# An antibody Fv against UPF0250 protein M301_2609

The target is UPF0250 protein M301_2609 from Pseudomonadota, and the sequence used here may represent one domain of it. The site combines a helical face, where hydrophobic side chains lie among polar ones, with neighboring loops and a short stretch of strand.

Target sequence: MADIEPHTAPPLIDFPTDFPIKVMGNTESQFPETVILLIQTIVPTFNPENIESRISSSGKYTSLTCTVRVESQVQLDDIYRLISAHPLVKFAL

Starting Fv: VH: EVQLVQSGAEVKKPGESLKISCKGSGYSFNKNQIGWVRQMPGKGLEWMGYIIALIDFIRYSEKFKVQVTISADKSISTAYLQWSSLKASDTAMYYCARRESKKNPATGYKVWGQGTLVTVSS VL: DIVMTQTPLSLSVTPGQPASISCRSSQSVVYSSGNILLHWYLQKPGQSPQLLIYEASKRASGVPDRFSGSGSGTDFTLKISRVEAEDVGVYYCMQMRTEPYTFGQGTKVEIK

Structure prediction before any mutation:
Amino acid sequence: MADIEPHTAPPLIDFPTDFPIKVMGNTESQFPETVILLIQTIVPTFNPENIESRISSSGKYTSLTCTVRVESQVQLDDIYRLISAHPLVKFAL
Amino acid sequence: EVQLVQSGAEVKKPGESLKISCKGSGYSFNKNQIGWVRQMPGKGLEWMGYIIALIDFIRYSEKFKVQVTISADKSISTAYLQWSSLKASDTAMYYCARRESKKNPATGYKVWGQGTLVTVSS
Amino acid sequence: DIVMTQTPLSLSVTPGQPASISCRSSQSVVYSSGNILLHWYLQKPGQSPQLLIYEASKRASGVPDRFSGSGSGTDFTLKISRVEAEDVGVYYCMQMRTEPYTFGQGTKVEIK
Repeated sequence: MADIEPHTAPPLIDFPTDFPIKVMGNTESQFPETVILLIQTIVPTFNPENIESRISSSGKYTSLTCTVRVESQVQLDDIYRLISAHPLVKFAL
Repeated sequence: EVQLVQSGAEVKKPGESLKISCKGSGYSFNKNQIGWVRQMPGKGLEWMGYIIALIDFIRYSEKFKVQVTISADKSISTAYLQWSSLKASDTAMYYCARRESKKNPATGYKVWGQGTLVTVSS
Repeated sequence: DIVMTQTPLSLSVTPGQPASISCRSSQSVVYSSGNILLHWYLQKPGQSPQLLIYEASKRASGVPDRFSGSGSGTDFTLKISRVEAEDVGVYYCMQMRTEPYTFGQGTKVEIK
């Protein structure tokens, strides 16, 4: 049985990089704005024009793809931790 | 977005509590970073921390983290700086200031309150 | 903490003459996007600080063009091409790259 070595190790990311963070939440007017503000607390230069938004076919959920200039794995992890903890966020990928 | 208006000067004794305010306008206030800056008599500027009222997000400089409480009331677009027990060393001018969060979030503190002088003496 | 060091701490200038203020940071204040999170403020006597220059070189709205900023990385300069009486006060550099945000000690500019 061959070992799957690459799948058992964390991905190597060369920093700094533009990283697409996907965030899902219920469709409501404050959801995109809240995500923007949370990212900006960690990445003060984050430009809200770098967000792509999609609404589910039912209209119930909104998905945001936020392309963020990140400098380290620690910074990226901090963004995910902050976003994922917020009540308006269902999950982040 | 016209200005930040701070509460008036305070004269206090050591051990007393105090809450000073910084009032802005509407929804624009709540979505922007509102920072607090201390200036001791004859000294320079020191960043204390900030709040973003809309998301109830608060950050402190470690120097001030146990000395003050930062809070806000979104419904009246007001941020607060509060001491539970004042010391003579808290005598200073306290400014609030706003950092924009929209098109160019890298602009620093552009809008400043007029300052609140706090004097703590026995 | 990023330490911001200003020189000189005091400057006495004849009206109409240039002035130059240096600010050095203990670490880079440039974000990887290229943004320079270094700002200059003027505090006139008895007044709140006012933003003069943001991102090292960009003049804030309403700031006269006799004010200019330059630098990158850790070394920054504010220049006043012709000092006027209303330019007196204390000038601060401030970094907002890394929390805690920090100011330089200030440079007092006076007219002699």

All structures and binding effects described here come from a computational model's assessment of the interface, not from measurement. Binder residues carry the prefix H: for the heavy chain or L: for the light chain, and target residues have no prefix. Numbering is sequential along each chain and does not follow an antibody scheme.

In the starting complex, CDR-H2 lies against the helical face around L37, L38 and T41. CDR-H3 reaches the loop at P44 and T45, while the light chain covers T45, R69 and E71. Each variant makes one swap in the running best and is compared with it, beginning with the starting Fv.

## The light chain around E71

L:S32W, in CDR-L1, leaves the modelled interaction about as strong as before. The serine sits against P16 and E71, hydrogen bonding to E71 through both its backbone and its side chain. With tryptophan, the Fv adopts a different pose, and the indole rests on H86, P87 and L88. The similar result therefore describes another arrangement and does not show that tryptophan fits where serine sits. The running best keeps serine.

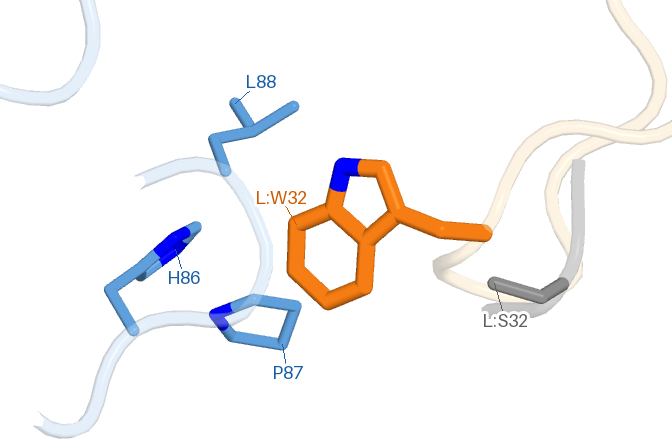
L:S32W with the old binder laid onto the new pose, showing the old side chain in gray, the new one in orange and target residues H86, P87 and L88 in blue. The close-ups each come from a single predicted structure, whose polar contacts are dashed; only those that persist from model to model count as bonds in the text.

The CDR-L3 swap L:R97F is strongly disfavored by the calculation. Arginine forms a salt bridge with E71, whereas the phenylalanine variant cannot be placed on the target with confidence. An aromatic ring offers the carboxylate neither a positive charge nor a hydrogen bond donor, which is a plausible reason for the loss.

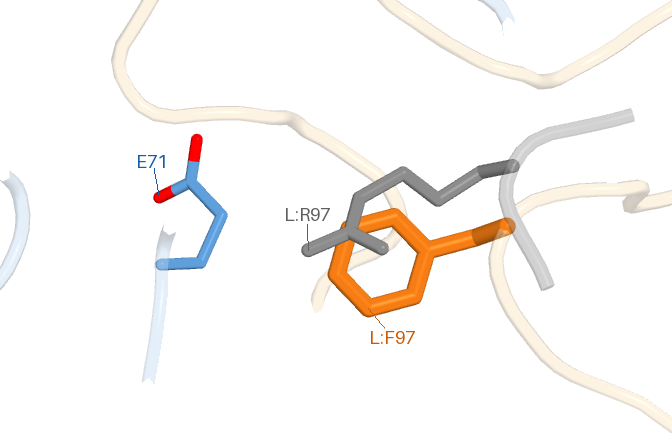
L:R97F beside target residue E71.

For H:A106G, in nearby CDR-H3, the predicted effect is large and negative. Alanine only grazes P44 and T45, yet no reliable pose emerges with glycine. Such light contact does not explain the result. Glycine may make the loop too flexible to hold its neighbors in position.

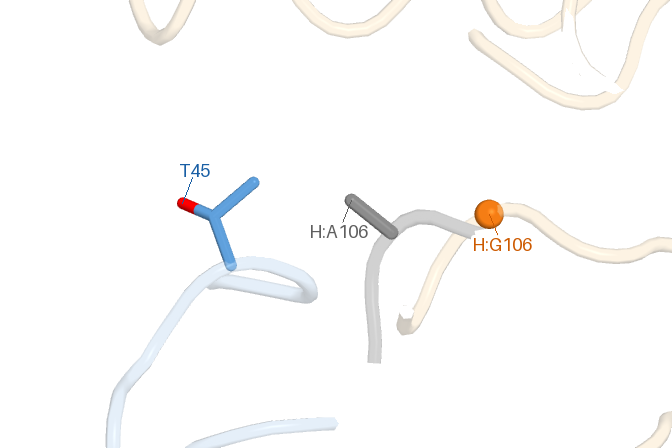
H:A106G with target residue T45.

Back in CDR-L1, L:S32T is expected to reduce affinity. Threonine retains a hydroxyl like the one serine offers E71, but the placement of the Fv becomes uncertain. Its extra methyl group, branching close to the backbone, may crowd the space by P16 and E71. A tight space would also be consistent with the change of pose seen with tryptophan.

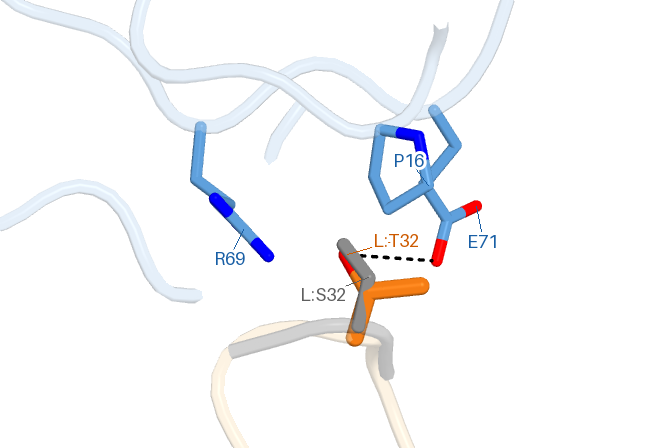
L:S32T among target residues P16, R69 and E71.

## The heavy chain along the helix and its adjoining loop

With H:I55N in CDR-H2, the modelled interaction gets weaker. Isoleucine lies across T34, L37 and L38, and the asparagine variant has no dependable pose. The two side chains are similar in size, so polarity is the likely problem: an amide pressed against leucines gives up water without finding new hydrogen bond partners.

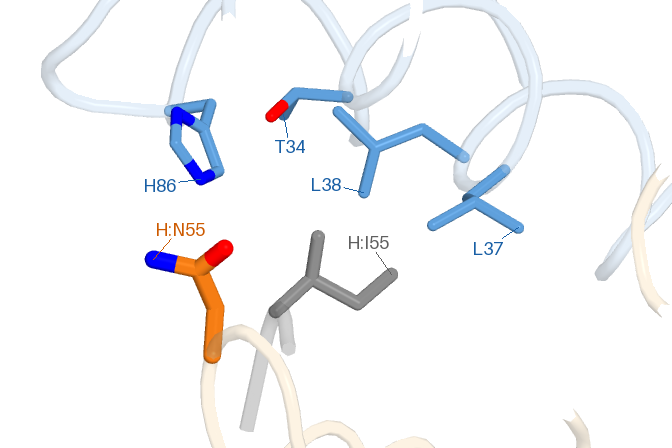
H:I55N laid onto the earlier design's pose, with target residues T34, L37, L38 and H86.

H:R99Y, at the base of CDR-H3, has a strongly negative predicted effect. Arginine makes only marginal contact with P44 in the running best, and with tyrosine the model finds no convincing complex. The direct contact is too slight to account for this. Arginine may help support the loop in a way that a rigid ring cannot.

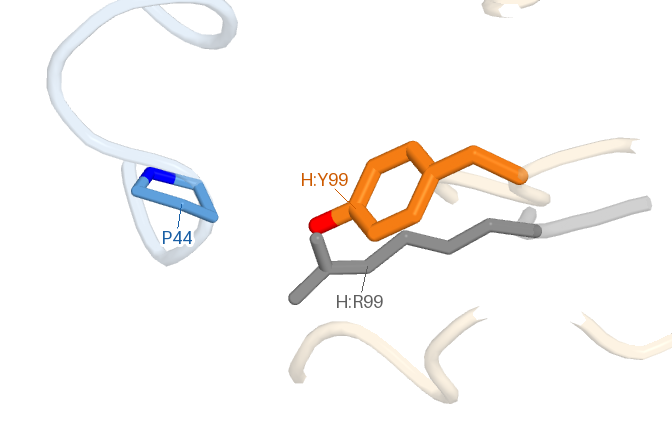
H:R99Y near target residue P44.

## The light chain across T45, R69 and E71

The calculation heavily disfavors L:N35Q in CDR-L1. Asparagine rests against T45, while glutamine leaves the pose unresolved. Both carry an amide, and they differ only by a methylene group, which suggests that length matters at this position.

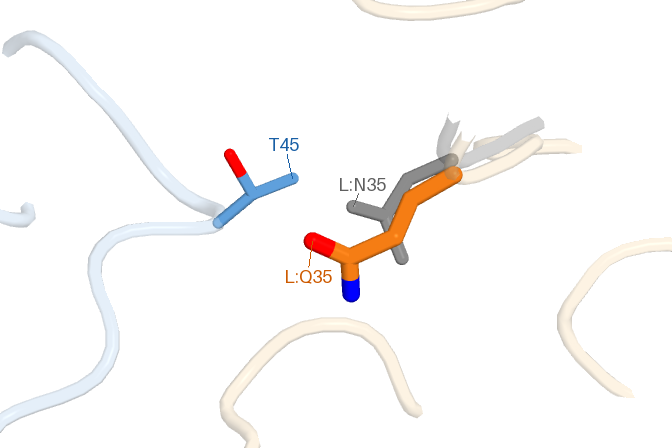
L:N35Q next to target residue T45.

At the same position, L:N35Y also makes the modelled interaction much weaker. The fit of asparagine against T45 again gives way to an uncertain complex. Since a flexible amide and an aromatic ring fare similarly, the simplest inference is that there is little room for anything larger than asparagine.

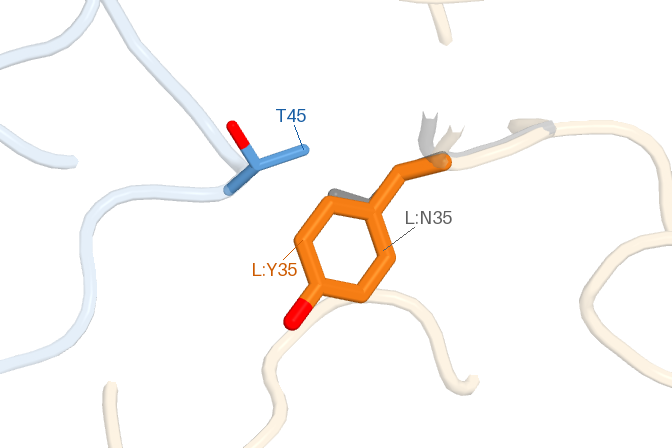
L:N35Y superimposed on the earlier design's pose, with target residue T45.

L:S32R is expected to reduce affinity sharply. A positive charge near E71 might look attractive, but the swap removes the hydroxyl that bonds to that glutamate, and no trustworthy pose results. Arginine may be too long for the space, and it would also bring its charge close to R69. None of the larger residues tried here confidently preserves the arrangement seen with serine.

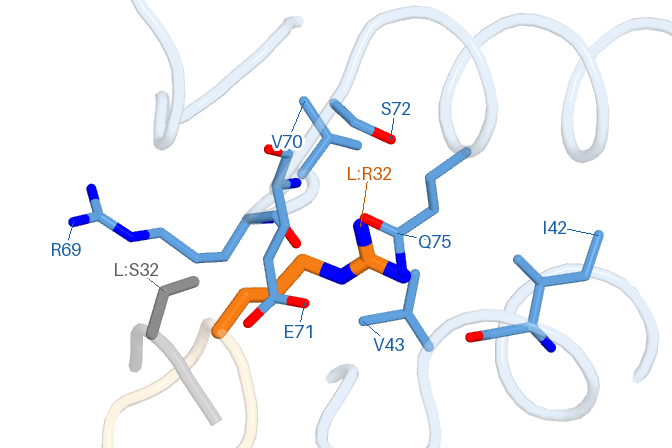
L:S32R laid onto the earlier design's pose, with target residues including V43, R69, E71 and Q75.

One position earlier in CDR-L1, L:Y31T is strongly disfavored by the calculation. Tyrosine spreads over V43, T45, R69 and E71, and it hydrogen bonds to Q75 and the backbone of R69. The threonine variant cannot be positioned reliably. It still has a hydroxyl, but probably lacks the reach and broad surface needed to span this patch.

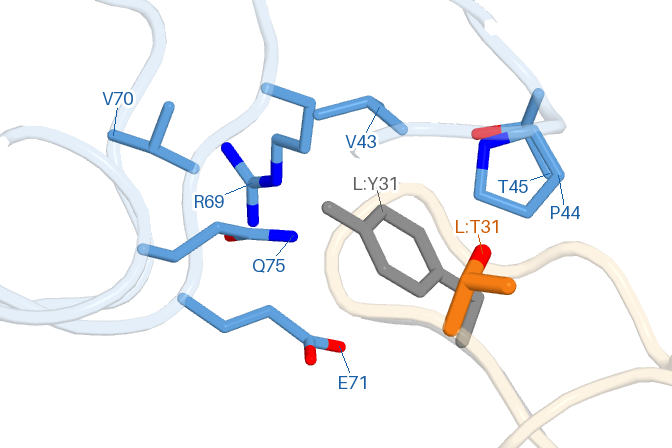
L:Y31T overlaid on the earlier design's pose, with target residues including V43, P44, T45, R69, E71 and Q75.

The predicted effect of L:Y31S is likewise very negative. The extensive contacts of tyrosine again have no well-defined replacement. Serine is unbranched, so the branching of threonine is unlikely to be the whole explanation for the previous result. Both variants point to a need for the ring and the hydroxyl at its far end.

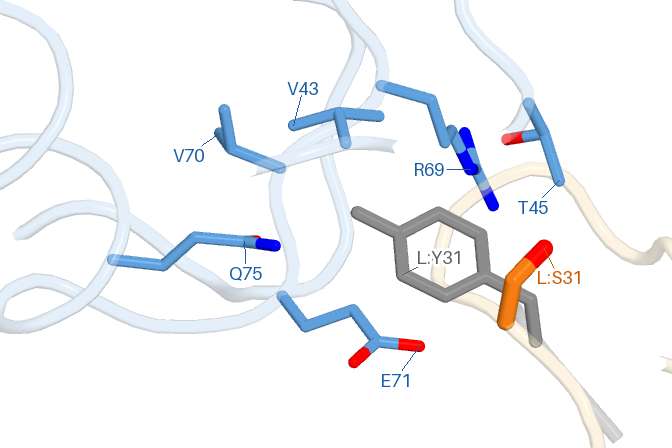
L:Y31S in the earlier design's pose, with target residues V43, T45, R69, V70, E71 and Q75.

In CDR-L3, L:R97K greatly weakens the modelled interaction. Lysine keeps the positive charge that arginine uses in its salt bridge to E71, yet the model cannot settle on a pose. Taken with the phenylalanine variant, this suggests that charge alone is insufficient. The longer reach of arginine and its flat guanidinium group, well suited to pairing with a carboxylate, may both matter.

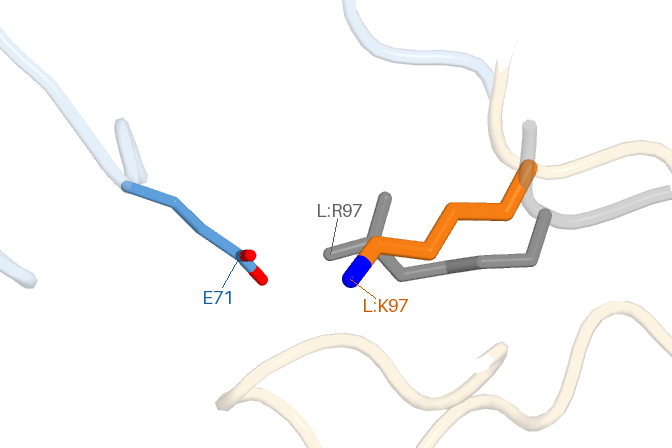
L:R97K with target residue E71.

## CDR-H3 and the helical face

H:K102L, in CDR-H3, is expected to enhance affinity greatly. Lysine only brushes Q40 and P48, whereas leucine settles against E33, I36 and L37. In CDR-H2, H:I52 also gains contact with L37. The likely explanation is that leucine covers a nonpolar part of the helix without the cost of burying a charge. This variant becomes the running best.

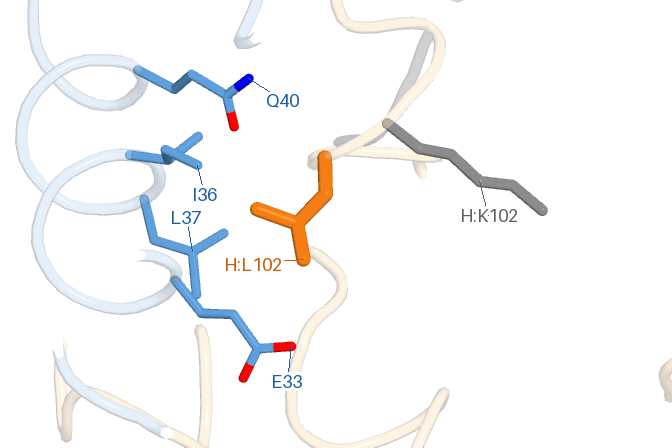
H:K102L with target residues E33, I36, L37 and Q40.

## CDR-L1 between T45 and R69

Added to that design, L:S33D is favored by the calculation. Serine hydrogen bonds to T45 and lies against R69. Aspartate preserves those contacts and also presses against T45. Elsewhere, H:P105 meets Q40, L:Y31 meets P44, and the backbone of L:S32 forms a hydrogen bond to R69. A negative charge plausibly suits the neighborhood of R69, although no salt bridge is seen. The swap is carried forward alongside H:K102L.

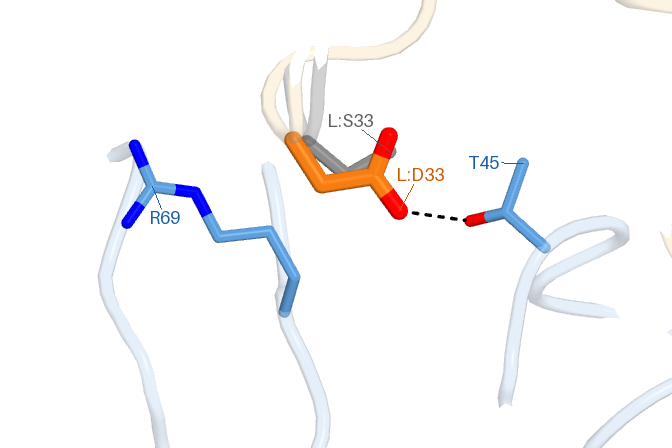
L:S33D with target residues T45 and R69.

## The heavy chain around L37, Q40 and T41

H:Y50G, in CDR-H2, has a negative predicted effect. Tyrosine scarcely reaches T41, and glycine makes no consistent contact with the target. The larger changes occur elsewhere. H:F57 loses contact with L82, H:R99 loses a hydrogen bond that it makes to the backbone of P44 in the running best, and L:D33 no longer presses against T45, although H:P105 gains contact with P44. The ring may therefore brace neighboring binder residues. Tyrosine stays in the running best.

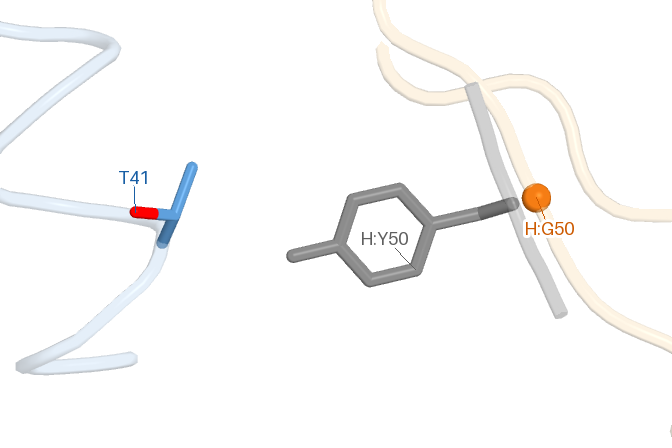
H:Y50G near target residue T41.

In CDR-H3, H:L102I leaves predicted affinity essentially unchanged. Isoleucine covers E33, I36 and L37 just as leucine does, and its backbone adds a hydrogen bond to Q40 without a clear net benefit. Hydrophobic character seems to matter more here than the position of the branch. The running best retains leucine.

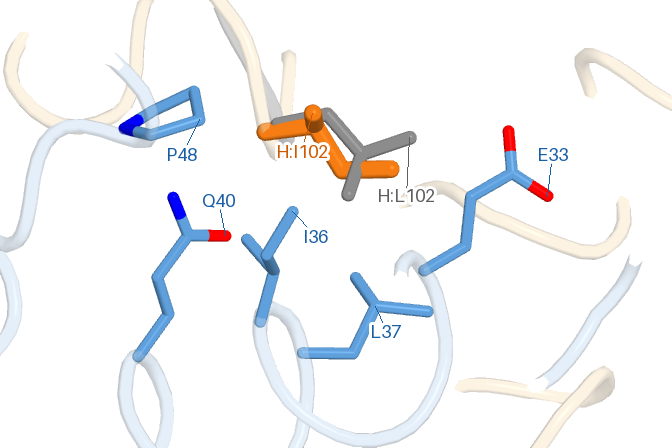
H:L102I among target residues E33, I36, L37, Q40 and P48.

Next door, H:S101L makes the modelled interaction stronger. Serine has only glancing contact with L37 and Q40, while leucine rests directly on L37. Some packing is lost elsewhere, between H:Y27 and E33 and between L:D33 and T45. Fuller burial of L37 appears to outweigh those losses, and the variant becomes the running best.

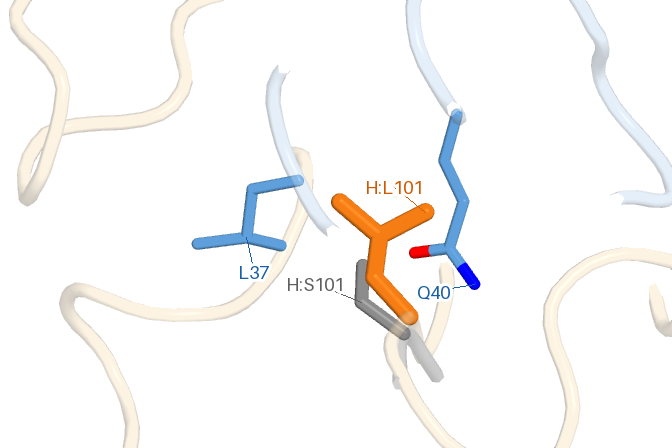
H:S101L with target residues L37 and Q40.

## The interface as a whole

The best design overall is H:S101L/H:K102L/L:S33D. Its modelled interaction is far stronger than that of the starting Fv, and its interface is predicted with confidence.

Final Fv: VH: EVQLVQSGAEVKKPGESLKISCKGSGYSFNKNQIGWVRQMPGKGLEWMGYIIALIDFIRYSEKFKVQVTISADKSISTAYLQWSSLKASDTAMYYCARRELLKNPATGYKVWGQGTLVTVSS VL: DIVMTQTPLSLSVTPGQPASISCRSSQSVVYSDGNILLHWYLQKPGQSPQLLIYEASKRASGVPDRFSGSGSGTDFTLKISRVEAEDVGVYYCMQMRTEPYTFGQGTKVEIK

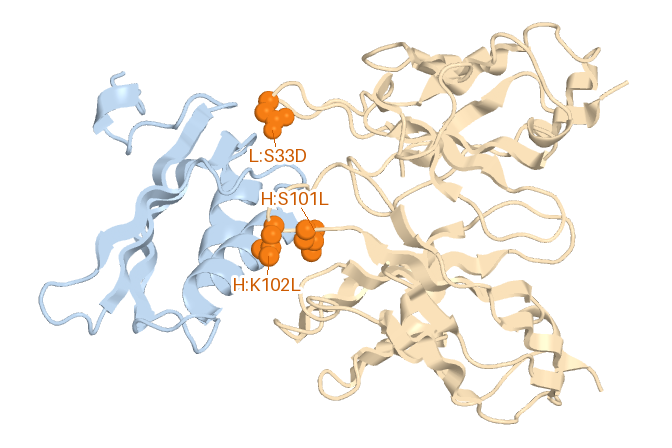
The whole final complex, with the target in pale blue, the binder in pale orange and the side chains that differ from the start as orange spheres.

On the helical face, the predictions favor hydrophobic cover centered on L37. In the final design, H:I52, H:L54, H:I55, H:L101 and H:L102 all meet that residue, flanked by H:F57 on T41 and L82 and by a salt bridge from H:K31 to E33. The variants support isoleucine at H:55, leucine at H:101 and either of these at H:102, in preference to the polar or charged residues compared with them.

Around T45, R69 and E71, the predictions favor closely fitted polar groups. These are tyrosine at L:31 for its ring and reach, serine at L:32, aspartate at L:33, asparagine at L:35 and arginine at L:97 for the salt bridge. Even conservative swaps can be disfavored in this region, as with serine to threonine, asparagine to glutamine and arginine to lysine.

The predictions argue against shrinking L:Y31, enlarging L:N35, or enlarging L:S32 if this pose is to be kept. They also favor retaining H:Y50, H:R99 and H:A106, whose modest direct contacts understate the predicted cost of the replacements tried.